Biochemist: The target is an Ig domain-containing protein from an unclassified Streptomyces.

Target sequence: MFGDGTPPGGALSVANPGAQTCRFNQSCSIQVTASGGTAPLRLAASGLPFGLSIDPTTGRITGKPWQVGTLQVTATATDSTGASASTTFPLTVNWF

Starting antibody Fv, numbered sequentially along each chain: VH: QVQLVQSGAEVKKPGSSVKVSCKASGGIFSNYAYSWVRQAPGQGLEWMGSIEPINDLTNYAQKFQGRVTITADESTSTAYMELSSLRSEDTAVYYCARFLSPAFIHWGQGTLVTVSS VL: DIQMTQSPSSVSASVGDRVTITCRASQGIDNLLNWYQQKPGKAPKLLIYAASRLQSGVPSRFSGSGSGTDFTLTISSLQPEDFATYYCQQLDIPVTFGQGTKVEIK

Structural biologist: Every structure and outcome here comes from computational prediction, not measurement.

Biochemist: The first step combines heavy L100K and light I93M. How would you tag it against the start: better, worse or tie?

Structural biologist: Better, by prediction, so it becomes the template, the best design so far, on which the next step builds. The starting antibody cannot be placed reliably on the target, so there are no old contacts to compare. Now light M93, in CDR-L3, lies against target W95 and F96, and flexible methionine suits such aromatic surfaces. Heavy K100, in CDR-H3, makes no consistent contact. Since the mutations arrive together, neither gets sole credit.

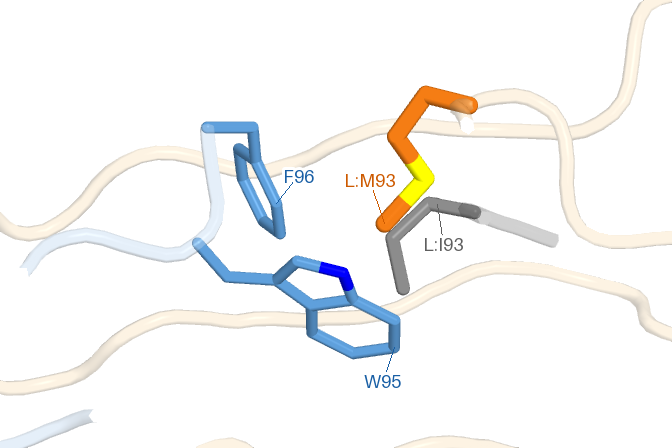
Light I93M beside target W95 and F96, with the old side chain gray, the new one orange and target residues blue. Each close-up shows one of several predicted models, with close polar atoms joined by dashes; a bond that most other predictions lack is treated as absent in the text.

Biochemist: A quick check on heavy T58P: gain, loss or wash?

Structural biologist: A predicted loss, so the template stays. Threonine and proline both only graze target F96 from this CDR-H2 position, so the contacts don't explain it. Proline restricts the backbone and removes its amide hydrogen, which may disturb neighbouring residues.

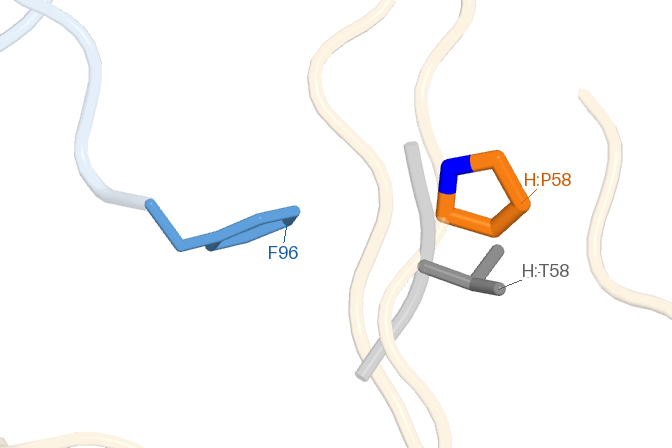
Heavy T58P beside target F96.

Biochemist: Does the heavy F99S variant bind more or less tightly than the template?

Structural biologist: Less tightly, the prediction says, and we keep phenylalanine. From CDR-H3, heavy F99 nestles against target F24, V68 and W95. With serine, the binding arrangement becomes uncertain. A small polar side chain probably cannot fill the ring's place in that hydrophobic cluster.

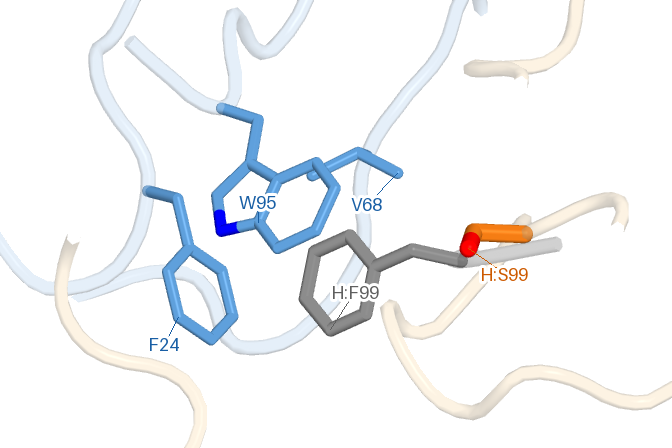
Heavy F99S with target F24, V68 and W95.

Biochemist: How do heavy S35G and L57Y together affect the favourability of binding?

Structural biologist: It is predicted to fall sharply, and both are dropped. In the template, heavy S35 in CDR-H1 just brushes target W95, while heavy L57 in CDR-H2 rests on target F96. The variant has no dependable placement. Glycine might loosen the backbone, or tyrosine might crowd the site, but this step cannot separate them.

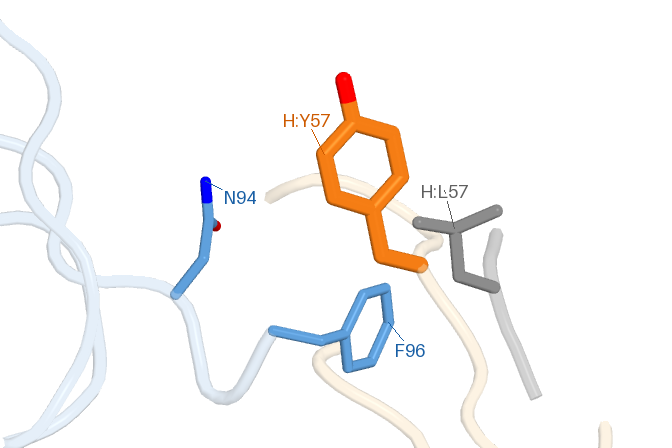
Heavy L57Y with target N94 and F96.

Biochemist: Better, worse or tie for heavy S50I with heavy N59M?

Structural biologist: Far worse in the prediction, so neither is kept. Both sit in CDR-H2, where heavy S50 meets target W95 and F96, and heavy N59 meets target F96. After the change, no convincing complex emerges. The larger hydrophobic side chains may fit poorly around those rings, though either mutation could be responsible.

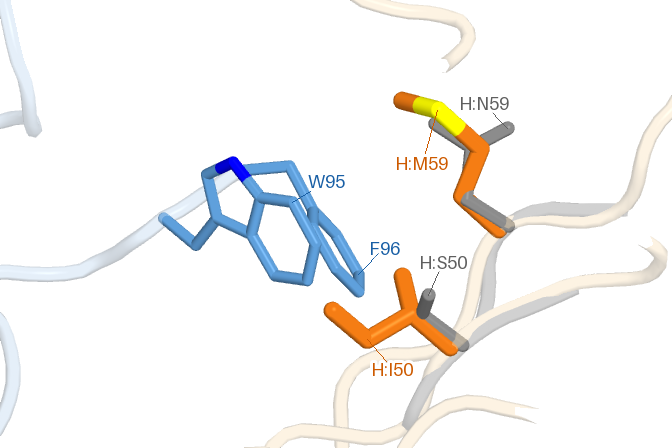
Heavy S50I and N59M, laid onto the earlier design's pose, with target W95 and F96.

Biochemist: And heavy N59W alone: gain, loss or wash?

Structural biologist: A large computed loss, leaving the template unchanged. Asparagine lies against target F96, whereas with tryptophan the antibody no longer settles into a clear position. I infer that there is too little room for so large a ring, even next to an aromatic partner.

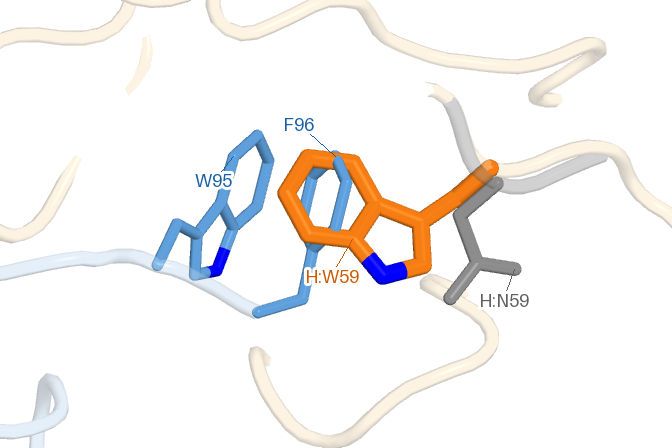
Heavy N59W, overlaid on the earlier design's pose, with target W95 and F96.

Biochemist: Does heavy L57K make binding tighter or weaker?

Structural biologist: Tighter, as modelled, and it joins the template. Both leucine and lysine lean on target F96, so the contacts alone don't explain the gain. Lysine can preserve packing through its hydrocarbon stem while adding a positive tip. Target F96 ends the sequence shown, so attraction to a terminal carboxylate is plausible, although the natural protein may continue beyond it.

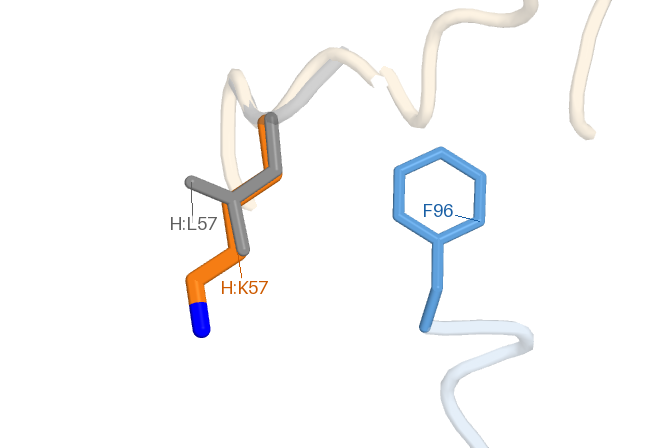
Heavy L57K beside target F96.

Biochemist: What happens to the favourability of binding with heavy E52L and light L32A?

Structural biologist: It drops steeply in the prediction, and neither carries forward. Heavy E52, in CDR-H2, lies along target N94, W95 and F96 and hydrogen-bonds to the backbone of target W95 and F96. Leucine retains only the packing against target N94 and F96. Light L32, in CDR-L1, covers target F24, N25 and W66, while alanine reaches only target W66.

Elsewhere, heavy N55 loses its hydrogen bond to target N94, and heavy S101 gains bonds to the backbone of target W66 and Q67. Those gains apparently cannot offset the combined loss of polar bonds and hydrophobic coverage.

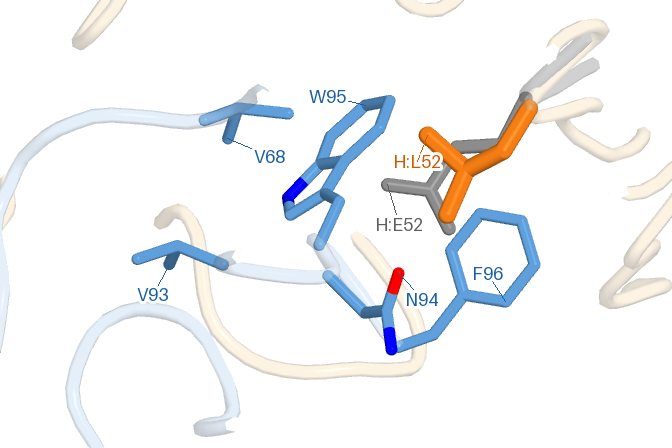
Heavy E52L with target V68, V93, N94, W95 and F96.

Biochemist: How would you tag heavy S50L, heavy F104R and light N31R together?

Structural biologist: Predicted better, and all three enter the template. Heavy L50 touches target W95 and F96, as serine does. Heavy F104, in CDR-H3, rests against target W95, but arginine there finds no lasting contact. In CDR-L1, light N31 packs against target W66, whereas arginine only skims it. Meanwhile, light L91 switches from target F24 to W95, and heavy E52 loses its bond to the backbone of target F96. These contacts offer no clear explanation for the gain.

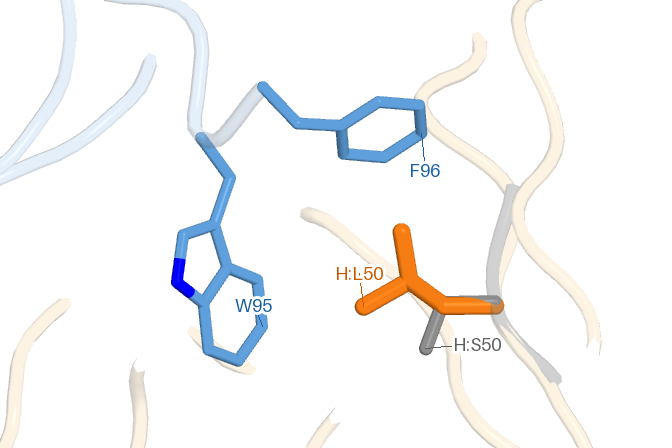
Heavy S50L with target W95 and F96.

Biochemist: Is light R31K a gain, a loss or a wash?

Structural biologist: Roughly a wash, as computed, so arginine stays. Both side chains are long and positive, and both make only glancing contact with target W66, which may be why the swap matters little.

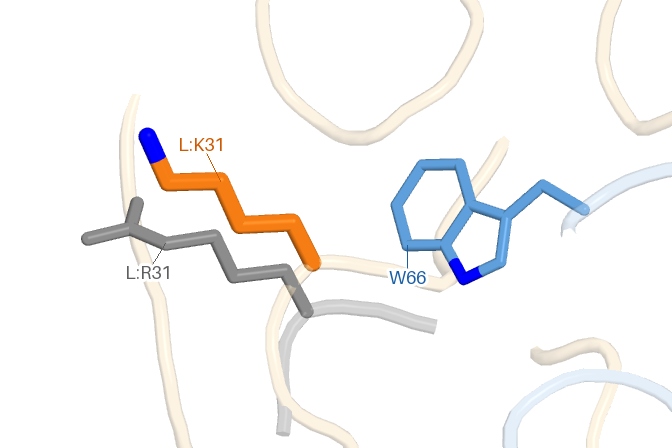
Light R31K beside target W66.

Biochemist: With heavy N31L and F99N, does the antibody bind more or less tightly?

Structural biologist: Far less tightly, by prediction, so the template stands. Heavy N31, in CDR-H1, hydrogen-bonds to the backbone of target T70, and heavy F99 sits among target F24, V68 and W95. The variant cannot be positioned with confidence. Leucine's side chain cannot hydrogen-bond, and asparagine is a poor substitute for a hydrophobic ring. That agrees with heavy F99S, though each mutation's share is unknown.

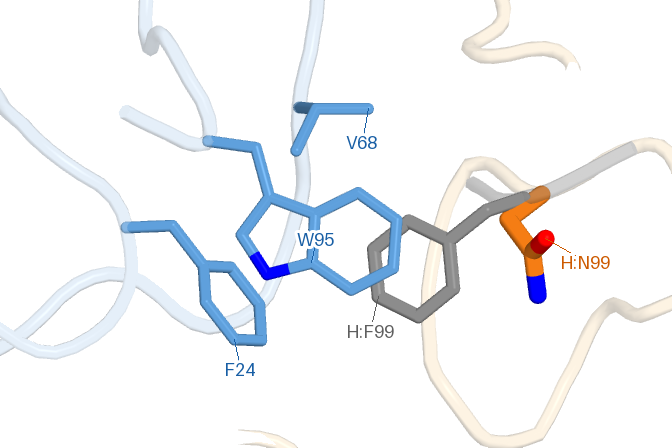
Heavy F99N, laid onto the earlier design's pose, with target F24, V68 and W95.

Biochemist: How does heavy N59D affect the favourability of binding?

Structural biologist: It is predicted to stay about level, and we keep asparagine. Aspartate maintains the contact with target F96. Heavy S101 picks up packing against target Q67, while the heavy N55 bond to target N94 and the light L91 packing against target W95 disappear. Set beside the tryptophan result, this suggests that size matters more than charge here.

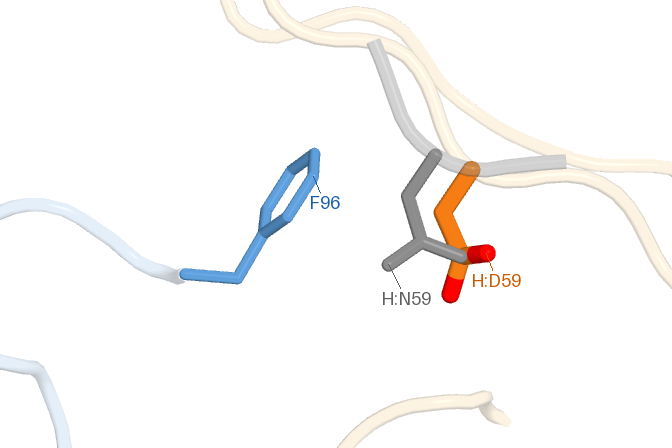
Heavy N59D beside target F96.

Biochemist: Heavy K57L, heavy K100L and light R31N all restore starting residues. Better, worse or tie?

Structural biologist: Far worse, as modelled, so none is adopted. In the current template, heavy K57 hydrogen-bonds to the backbone of target F96, and the heavy K100 side chain to the backbone of target V68. The leucines lose those bonds, although they still pack against target F96 and Q67 respectively, and heavy L100 keeps the main-chain pairing with target V68. Light N31 regains fuller contact with target W66. The lost lysine bonds are a plausible cause, but only heavy position 57 has been compared alone with its starting residue.

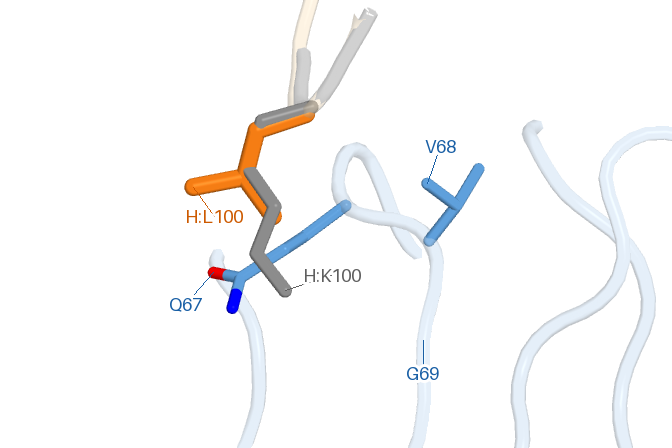
Heavy K100L with target Q67, V68 and G69.

Biochemist: Heavy L50S also restores a starting residue. Gain, loss or wash?

Structural biologist: A predicted gain, giving a new template. Leucine contacts target W95 and F96, while serine now touches only target F96. Light L91 stops packing against target W95, but light D92 gains a hydrogen bond to target N25. The smaller residue may let the antibody seat more comfortably. This also suggests that the earlier triple mutation benefits from heavy F104R, light N31R or both, in spite of heavy S50L.

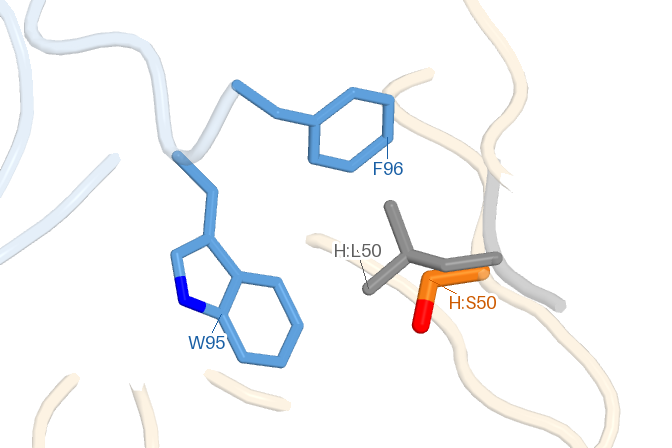
Heavy L50S with target W95 and F96.

Biochemist: Is binding tighter or weaker with heavy F99Y and light A50L?

Structural biologist: Weaker, in the prediction, so both are left out. Tyrosine meets target F24, V68 and W95, just as phenylalanine does. In CDR-L2, light L50 keeps alanine's contact with target W66 and also reaches target F50. Heavy K100 gains packing against target V68, and light D30 against target W66, while heavy P102 loses target F24. The added contacts don't account for a loss. Perhaps the hydroxyl is awkward in a hydrophobic cluster, or leucine shifts the fit.

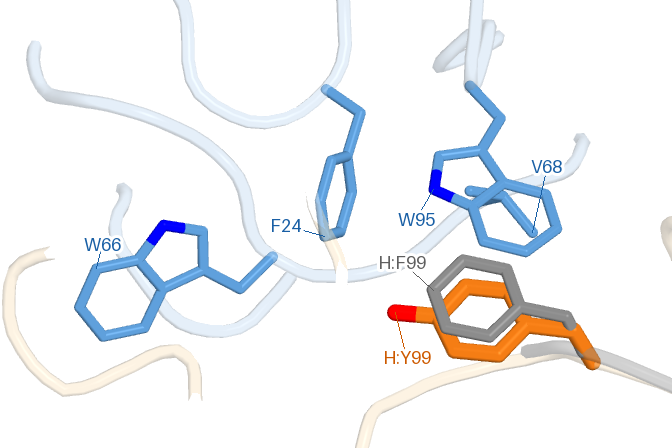
Heavy F99Y with target F24, W66, V68 and W95.

Biochemist: Which design comes out best overall?

Structural biologist: The template after heavy L50S. It differs from the start by heavy L57K, L100K and F104R, and light N31R and I93M. It is predicted to bind far better than the start, with a confidently modelled interface.

Final sequence: VH: QVQLVQSGAEVKKPGSSVKVSCKASGGIFSNYAYSWVRQAPGQGLEWMGSIEPINDKTNYAQKFQGRVTITADESTSTAYMELSSLRSEDTAVYYCARFKSPARIHWGQGTLVTVSS VL: DIQMTQSPSSVSASVGDRVTITCRASQGIDRLLNWYQQKPGKAPKLLIYAASRLQSGVPSRFSGSGSGTDFTLTISSLQPEDFATYYCQQLDMPVTFGQGTKVEIK

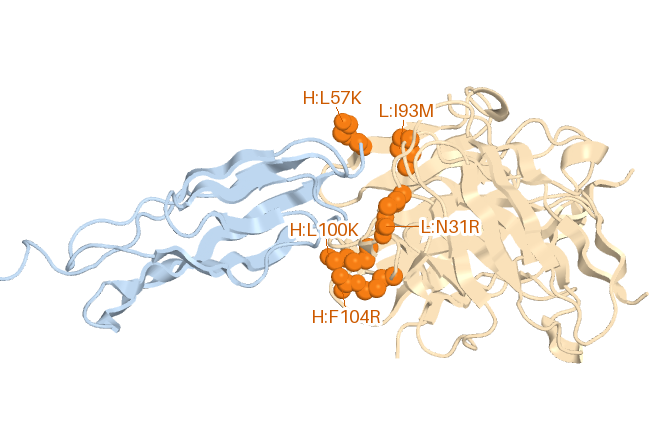
The whole final complex, with the target pale blue, the binder pale orange and side chains that differ from the start as orange spheres.

Biochemist: So what does this target want from a binder?

Structural biologist: The predictions favour hydrophobic cover for its aromatic residues. Phenylalanine at heavy 99 bridges target F24, V68 and W95. Heavy A33 and light M93 and V95 also meet target W95, while heavy P102 and light L32 cover target F24 and W66.

They also favour polar side chains that reach the target's backbone: glutamate at heavy 52 for target W95 and F96, lysine at heavy 57 for target F96, lysine at heavy 100 for target V68, and asparagine at heavy 31 for target T70. Of these, only heavy K57 has support from a single mutation. Heavy N55 and light D92 add hydrogen bonds to target N94 and N25 respectively.

Beside target F96, the predicted preference is for compact residues: serine at heavy 50, and asparagine or aspartate at heavy 59. The predictions argue against adding bulk at those positions, putting proline at heavy 58, or replacing the ring at heavy 99 with a small polar side chain.